The starting design was an antibody Fv modelled against a winged helix DNA-binding protein from Bacteroidales. Its VH lay mainly across the target's loops, while its VL rested mostly against the neighboring helices.

Target: MEHVQSICLMRDLTRALAQLEGDLEEAFGLTLNGAMVLCAIGEDCVTASFVSEQTGCRPPLTSKVLNALEEKELLTRSLGKEDRRQVLVSLTPQGKELLARLKEHKFNLPQLPF

Starting design: VH: QVQLQESGPGLVKPSETLSLTCTVSGFSINDYTLHWVRQAPGKGLEWLGVISFDGSARYNTPFTSRLTISVDTSKNQFSLKLSSVTAADTAVYYCARSYHRAFEHWGQGTLVTVSS VL: EIVLTQSPDFQSVTPKEKVTITCRASQSVSILLHWYQQKPDQSPKLLIKHATTLQSGIPSRFSGSGSGTDFTLTINSLEAEDAATYYCQQTWSSPYTFGQGTKLEIK

Predicted complex (target, then binder):
């Protein structure tokens, strides 16, 4: 408790996140949320609500990230044949390859103060 | 009402190709991902690979050179071919359907024995 | 490859007791860890998905907990029909893997 410096902690966490985002952008062209969404979909067919739950992204952000990844041809959307009100998401072959590279990548994570 | 059922020869000679079919009913294969899993007698479960309805498949690393998984949506079937089999490939083979990453429905399994 | 190690390998338990089975992953699998029950000569049956979510039709005496690398399946008030082998499975990263199994017998 007495070792937690709120401003210093916030600065160090901000730097760590910026470093991670920089690594992701340089190596993969991805935001952190983009990488998390790819991981949540994986090799499966899922709903957007499942992606929102797994990533912790609220529905509007989830939709924005899914749109960006679809523009990059990393995933596709379709209506479910069993329930046409469901929007299903799955990775393209390119998206699956990018995910495989992402999971093999060794990130330089900064040391956190606590 | 959801059903998956494996079929194929129960005996295969060494060095030949093991070929199995999973026939599905009660659901649209377009909405789910399909897997093959095997279990050697008295042993644990081993994931072999996955296929989606568009024919895109991925295989467990030891099997990439000799395993082919395919789908025929018009017949509600997906298939496994494992070439160059040995006694180590003797197992019960299951097909399974996943949704949201969990394998919710499994076939009954079929025993394939590799023996001279 | 992510290795899942279950504990114990085997347990003999009196009816109505609480049973705890653990599954440890060699690296984080987030919450993409599932539990299956397999009785002799039967296919596996999904009990718990996503670490904690009880599958429809499964008795409420089963529960799951954990995230990351350490997961637990709990059976409150064991019943005779619960004698089976239990497997954990991760689907975080291909290749998907199963634990070695925990065989549960009733005294």
């Amino acid at each position: 408790m007495e070792h937690v410096q709120s401003i210093c902690l916030m600065r160090d966490l901000t730097r760590a996140l910026a470093q991670l985002e920089g690594d992701l952008e340089e190596a993969f062209g991805l935001t952190l949320n983009g990488a998390m969404v790819l991981c949540a979909i994986g090799e499966d067919c899922v709903t957007a609500s499942f992606v929102s739950e797994q990533t912790g992204c609220r529905p509007p952000l989830t939709s924005k990230v899914l749109n960006a990844l679809e523009e990059k041809e990393l995933l596709t959307r379709s209506l479910g044949k069993e329930d046409r009100r469901q929007v299903l998401v799955s990775l393209t072959p390119q998206g699956k390859e990018l995910l495989a590279r992402l999971k093999e990548h060794k990130f330089n994570l900064p040391q956190l103060p606590f | 009402q959801v059903q998956l059922q494996e079929s194929g020869p129960g005996l295969v000679k060494p060095s030949e190709t093991l070929s199995l079919t999973c026939t599905v009913s009660g659901f649209s294969i377009n909405d789910y991902t399909l897997h093959w899993v095997r279990q050697a007698p008295g042993k644990g479960l081993e994931w072999l690979g996955v296929i989606s309805f568009d024919g895109s498949a991925r295989y467990n690393t030891p099997f990439t050179s000799r395993l082919t998984i395919s789908v025929d949506t018009s017949k509600n079937q997906f298939s496994l071919k494992l070439s160059s089999v040995t006694a180590a490939d003797t197992a019960v083979y299951y097909c399974a359907r996943s949704y949201h990453r969990a394998f919710e429905h499994w076939g009954q399994g079929t025993l394939v024995t590799v023996s001279s | 490859e992510i290795v899942l190690t279950q504990s114990p390998d085997f347990q003999s338990v009196t009816p109505k007791e609480k049973v705890t089975i653990t599954c440890r992953a060699s690296q984080s699998v987030s919450i993409l860890l599932h539990w299956y029950q397999q009785k002799p000569d039967q296919s596996p049956k999904l009990l718990i998905k996503h670490a904690t979510t009880l599958q429809s039709g499964i008795p409420s005496r089963f529960s799951g907990s954990g995230s990351g690398t350490d997961f637990t399946l709990t059976i409150n008030s064991l019943e005779a029909e619960d004698a089976a082998t239990y497997y954990c499975q991760q689907t975080w990263s291909s290749p998907y893997t199963f634990g070695q199994g925990t065989k549960l017998e009733i005294k």

Numbering is sequential along each chain. Binder residues are marked VH or VL, and unmarked residues belong to the target. CDR-H1 faced the G80–E82 loop, CDR-H2 reached E43 and K96, and CDR-H3 ran along the stretch from C39 to F50. VL touched C39, E43, F50, Q54 and K103. All structures and outcomes here came from computation, and none was measured in the lab. Each trial was compared with the template, meaning the best design up to that point.

## Trial 1: VL I31T

With VL I31T, the design ranked better and became the template. Isoleucine had only leaned against Q54, whereas threonine formed a hydrogen bond with it. A small polar side chain was probably a better partner for the glutamine amide.

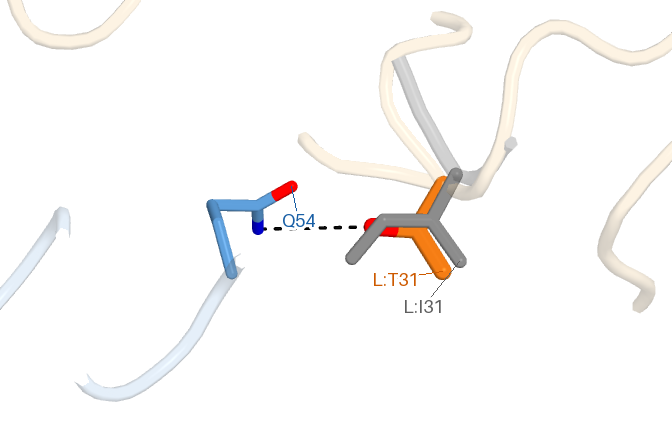
VL I31T beside Q54, with the old side chain in gray, the new one in orange and the target in blue. These views use one predicted model apiece and draw its polar contacts as dashes; the discussion ignores those that don't recur across predictions.

## Trial 2: VH T33V

VH T33V was computed to be favorable and was carried forward. Threonine had hydrogen-bonded to D44 and the C45 backbone. Valine, which has nearly the same shape but no hydroxyl, kept only the packing against D44. Since bonds were lost and none gained, the contacts did not explain the improvement.

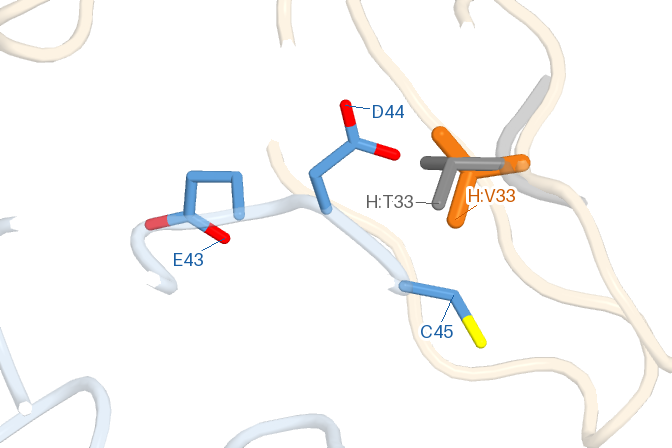
VH T33V with target residues E43, D44 and C45.

## Trial 3: VH D31Y, VL S93Q and VL Y96R

Combining VH D31Y, VL S93Q and VL Y96R made the design far less likely to bind, by the model. In the template, VH D31 had nestled against G80, K81 and L88, VL S93 had touched K103, and VL Y96 had lain against E43. The variant could not be placed reliably on the target, so its contacts were unknown and no single change could be blamed.

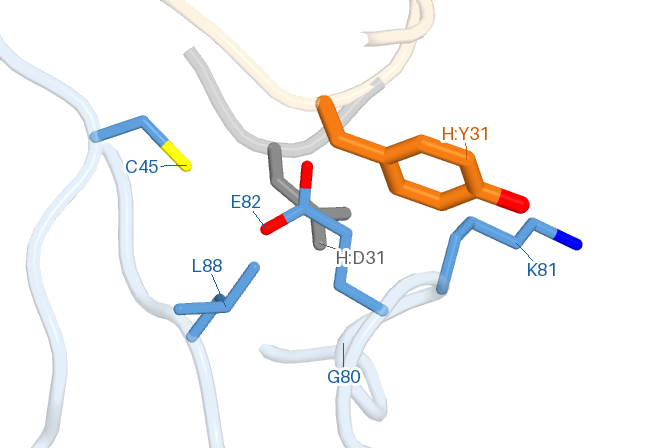
VH D31Y, overlaid on the template's pose, near G80, K81, E82 and L88.

## Trial 4: VH D31Y

On its own, VH D31Y ranked far worse. Aspartate had hydrogen-bonded to the backbone of K81 and E82, despite the nearby negative charge of E82. Tyrosine lay against S78 and K81 without those bonds. VH S28, VH N30 and VL Y96 also lost contacts, although VH S52 gained a bond to K96. The bulky ring apparently could not replace a short carboxylate fitted to the loop's backbone.

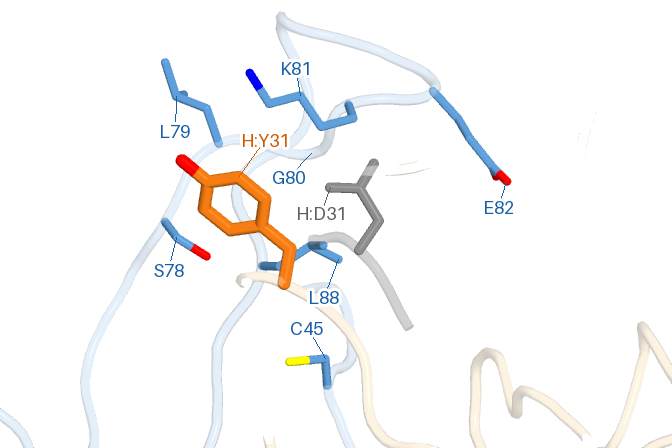
VH D31Y beside the target's S78–E82 stretch and L88.

## Trial 5: VH S56R

The modelled interaction got weaker with VH S56R. Serine's hydrogen bond to K96 disappeared, and arginine settled against P93 instead. A hydroxyl can accept a bond from lysine, whereas a positively charged guanidinium cannot, which may account for the loss.

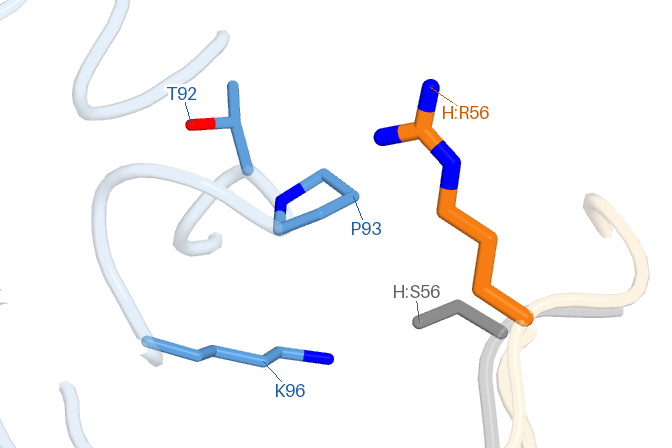
VH S56R with T92, P93 and K96 of the target.

## Trial 6: VH H100I

VH H100I was computed to be strongly unfavorable. Histidine had sat against V46, T47 and F50 while hydrogen-bonding to T47. No dependable arrangement of the complex emerged with isoleucine. Its branched, nonpolar side chain offers neither a flat ring nor a bonding group, though that explanation remained an inference.

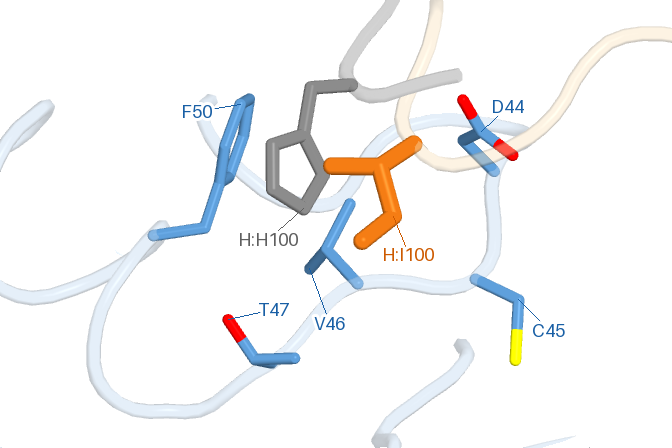
VH H100I near the target's D44–T47 loop and F50.

## Trial 7: VH H100D

The VH H100D variant ranked worse. Aspartate bonded to T47, including its backbone, and still touched F50, but no longer covered V46. Elsewhere, CDR-H2 gained polar contacts with K96 while CDR-H1 lost some packing along G80–E82. The shorter side chain seemed to reproduce histidine's polar role without filling the same space.

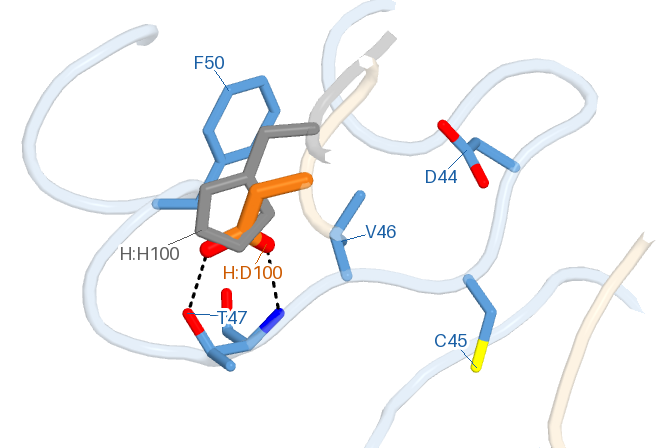
VH H100D with target residues V46, T47 and F50.

## Trial 8: VH H100L

VH H100L made the modelled interaction much weaker. Leucine preserved the packing against V46 and F50 but lost T47, including the hydrogen bond. VL L32 came against F50, and VL Y96 left E43. Set beside the aspartate result, this suggested that hydrophobic bulk alone was a poorer substitute than a polar group able to engage T47.

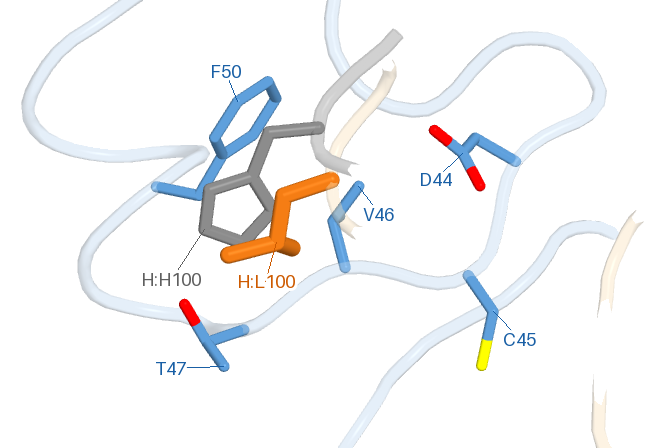
VH H100L alongside V46, T47 and F50.

## Trial 9: VH D31G

By the model, VH D31G left the design far less likely to bind. Glycine merely grazed C45, giving up the backbone bonds to K81 and E82 and the packing around them. VH S28 and VH Y32 lost contacts with E82 as well. Because both removing and enlarging the side chain were costly, aspartate probably helped hold CDR-H1 against this loop.

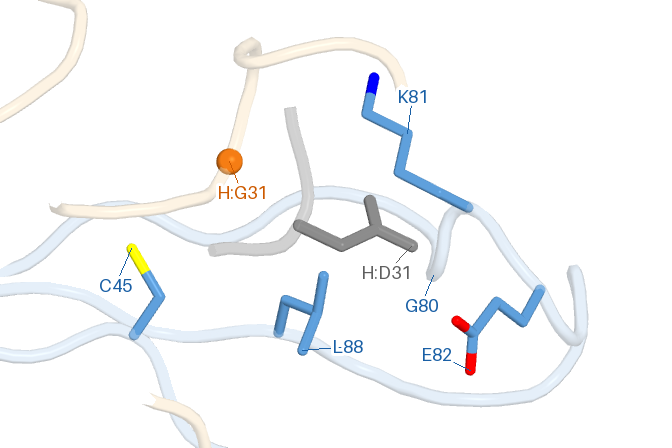
VH D31G with C45, G80, K81, E82 and L88.

## Trial 10: VH H100Q

VH H100Q was computed to be unfavorable. Glutamine retained the T47 bond and F50 packing, and its backbone bonded to that of C45, but it lost the packing on V46 and T47. As with aspartate, a polar replacement cost less than the aliphatic ones. Histidine likely suited the site because its ring could both pack and bond.

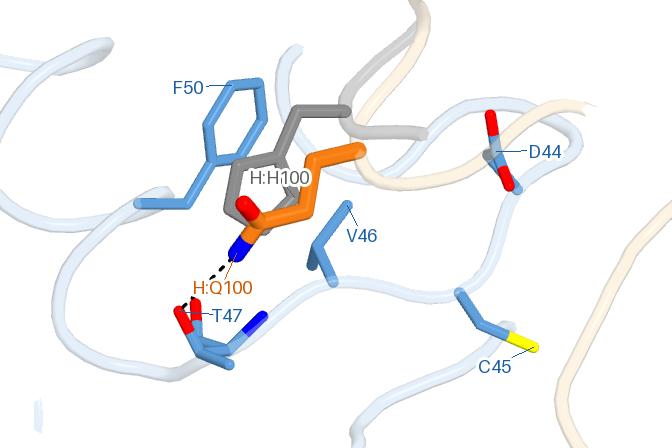
VH H100Q beside C45, V46, T47 and F50.

## Trial 11: VH N30F, VH S98T and VL T31N

Together, VH N30F, VH S98T and VL T31N ranked better, and all three entered the template. VH F30 lay against K81 as asparagine had, perhaps offering more surface to the lysine's aliphatic stem. VH T98 kept the bond to D44. VL N31 hydrogen-bonded to Q54, which threonine had only brushed in the preceding template. The individual contributions could not be separated.

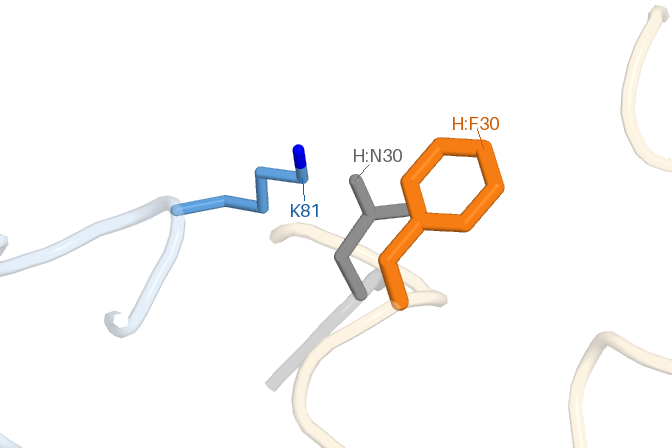
VH N30F next to the target's K81.

## Trial 12: VH R101Y

The modelled interaction became weaker with VH R101Y. Arginine had bonded to the backbone of C39 and A40, near the end of a helix. Tyrosine bonded to the backbone of I41 and E43 instead, while keeping the D44 and F50 contacts. VL W92 also lost its hold on C39 and K103. Arginine's reach and charge suit exposed carbonyls at a helix end, and may have helped seat VL too.

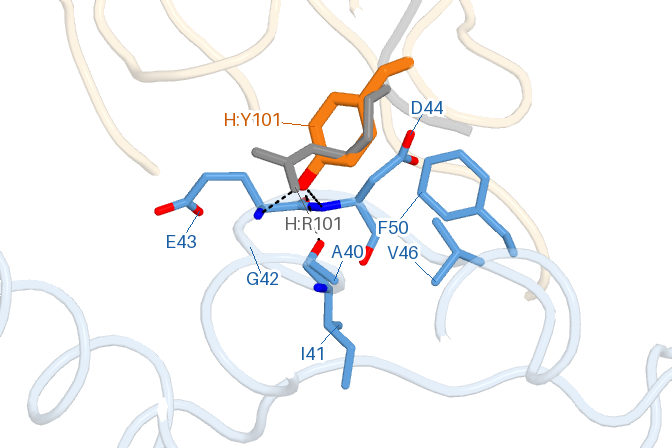
VH R101Y with the target's A40–D44 stretch, V46 and F50.

## Trial 13: VH D31K, VL N31K and VL W92Y

The combination of VH D31K, VL N31K and VL W92Y ranked far worse. VH K31 kept only the L88 contact, and its neighbors VH F30 and VH Y32 let go of K81 and E82. Neither new VL residue engaged the target consistently. Lysine might have looked attractive near E82, but it cannot accept backbone hydrogen bonds as aspartate does. The VL losses could also have driven the result.

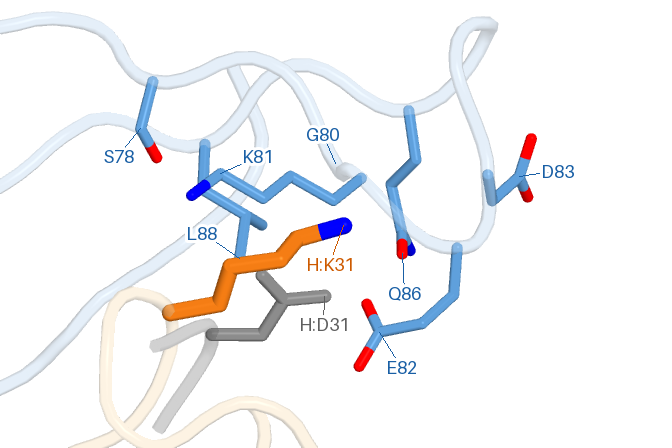
VH D31K near G80, K81, E82 and L88.

## Trial 14: VH D54E

VH D54E left the ranking essentially unchanged, and the template stayed as it was. Neither acid made a lasting contact with the target, so lengthening the side chain while keeping its charge presumably altered little.

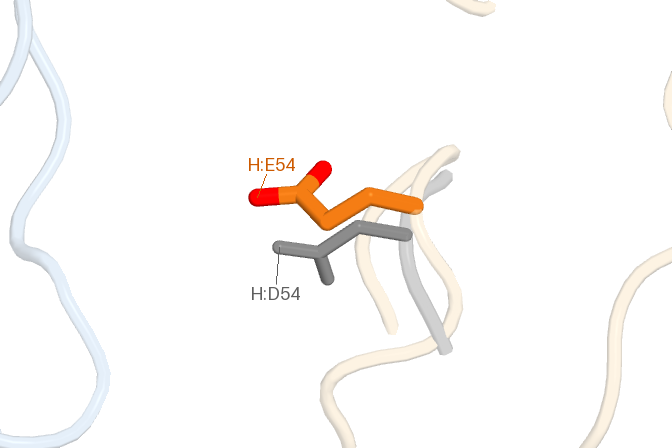
VH D54E, with no target residue near enough to be shown.

## Trial 15: VL Y96F

VL Y96F was computed to be roughly neutral and was not adopted. Tyrosine had rested against E43, whereas phenylalanine only skimmed it, and VL S94 picked up a hydrogen bond to that glutamate. Either the tyrosine hydroxyl contributed little or the new bond made up for it.

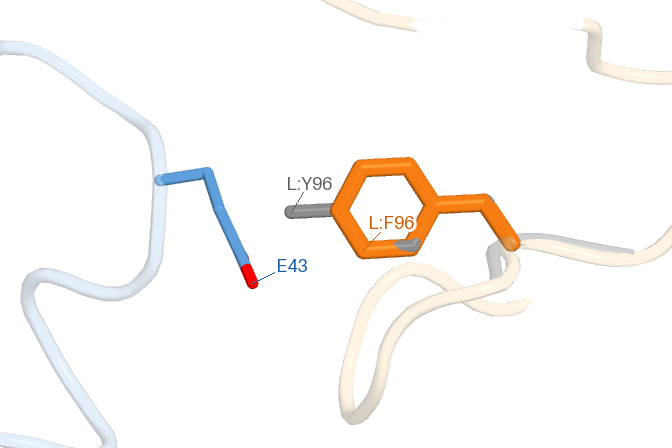
VL Y96F beside the target's E43.

## Trial 16: VH V33Y, VH T98S and VL L32Y

With VH V33Y, VH T98S and VL L32Y, the design was less likely to bind, by the model. Where valine had touched only D44, VH Y33 spread over E43–C45 and bonded to S90 and K96. VH S98 kept the D44 bond, and VL Y32 gained one to Q54. However, VL Y96 lost E43, and VH R101 came close to the similarly charged K103. The richer contacts did not explain the decline, and no change was isolated.

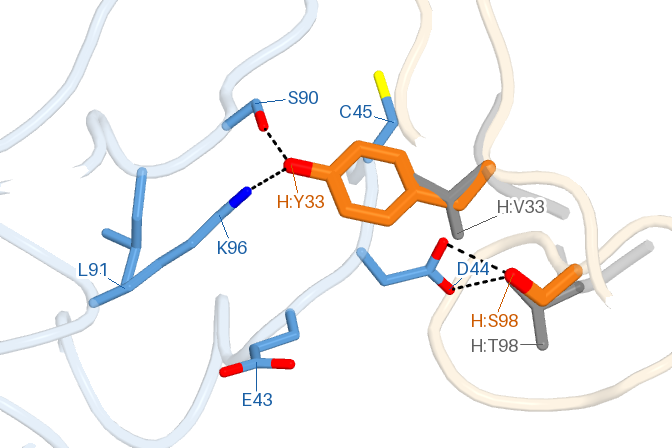
VH V33Y and VH T98S with E43, D44, C45, S90 and K96.

## Trial 17: VH S28G, VH Y99W and VL S94R

VH S28G, VH Y99W and VL S94R were jointly computed to be highly unfavorable. VH S28 had touched E82 and bonded to it through its own backbone, while VH Y99 and VL S94 had made only glancing contacts. The model found no trustworthy placement for the variant. Added flexibility from glycine or crowding by the larger residues was possible, but the cause stayed unresolved.

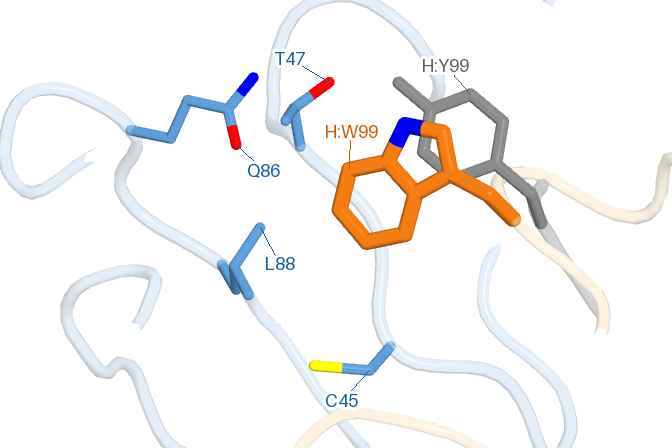
VH Y99W near C45, T47, Q86 and L88.

## Trial 18: VH S56Q, VH Y99A and VL L32Y

A variant carrying VH S56Q, VH Y99A and VL L32Y ranked about level with the template and did not replace it. VH Q56 preserved the K96 bond and added packing against P93 and K96. VL Y32 bonded to Q54, and VH A99 remained marginal, like the tyrosine before it. Meanwhile, VH H100 lost its T47 bond and VH R101 approached K103, so gains and losses may have cancelled.

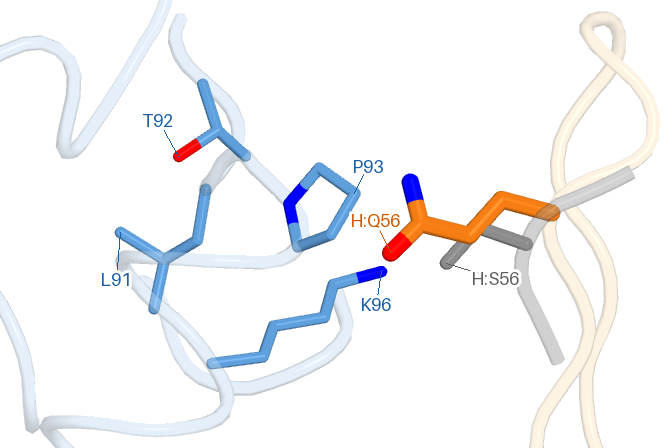
VH S56Q with L91, T92, P93 and K96.

## The final design and what the target wanted

The best design came from trial 11 and ranked far better than the start, with a confidently predicted interface. It carried VH N30F, VH T33V, VH S98T and VL I31N, the last reached by way of threonine.

Final design: VH: QVQLQESGPGLVKPSETLSLTCTVSGFSIFDYVLHWVRQAPGKGLEWLGVISFDGSARYNTPFTSRLTISVDTSKNQFSLKLSSVTAADTAVYYCARTYHRAFEHWGQGTLVTVSS VL: EIVLTQSPDFQSVTPKEKVTITCRASQSVSNLLHWYQQKPDQSPKLLIKHATTLQSGIPSRFSGSGSGTDFTLTINSLEAEDAATYYCQQTWSSPYTFGQGTKLEIK

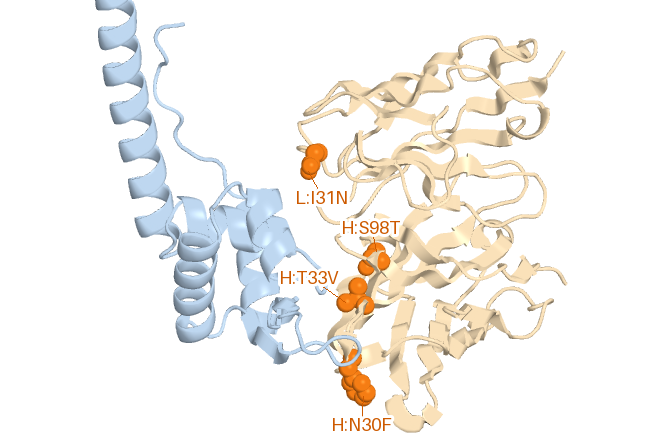
The whole final complex, with the target in pale blue, the binder in pale orange and side chains that differ from the start as orange spheres.

The predictions favored an interface carried by VH side chains that combined close fit with hydrogen bonding. These were a short aspartate at VH 31 for the K81–E82 backbone, a histidine at VH 100 to engage V46, T47 and F50 together, and an arginine at VH 101 for the C39–A40 backbone. Around them, the model preferred a hydrogen-bond acceptor at VH 56 facing K96, a compact valine at VH 33 against D44, and a small polar residue at VL 31 facing Q54. The best design also had VH F30 on K81, VH T98 bonded to D44, VH R58 paired with E43 and VL W92 against C39 and K103, though none of these was tested alone.

The changes to avoid, by these predictions, were tyrosine or glycine at VH 31, aliphatic residues at VH 100, arginine at VH 56 and tyrosine at VH 101. Conservative swaps at VH 54 and VL 96 were tolerated, and extra contacts did not by themselves make a design rank better.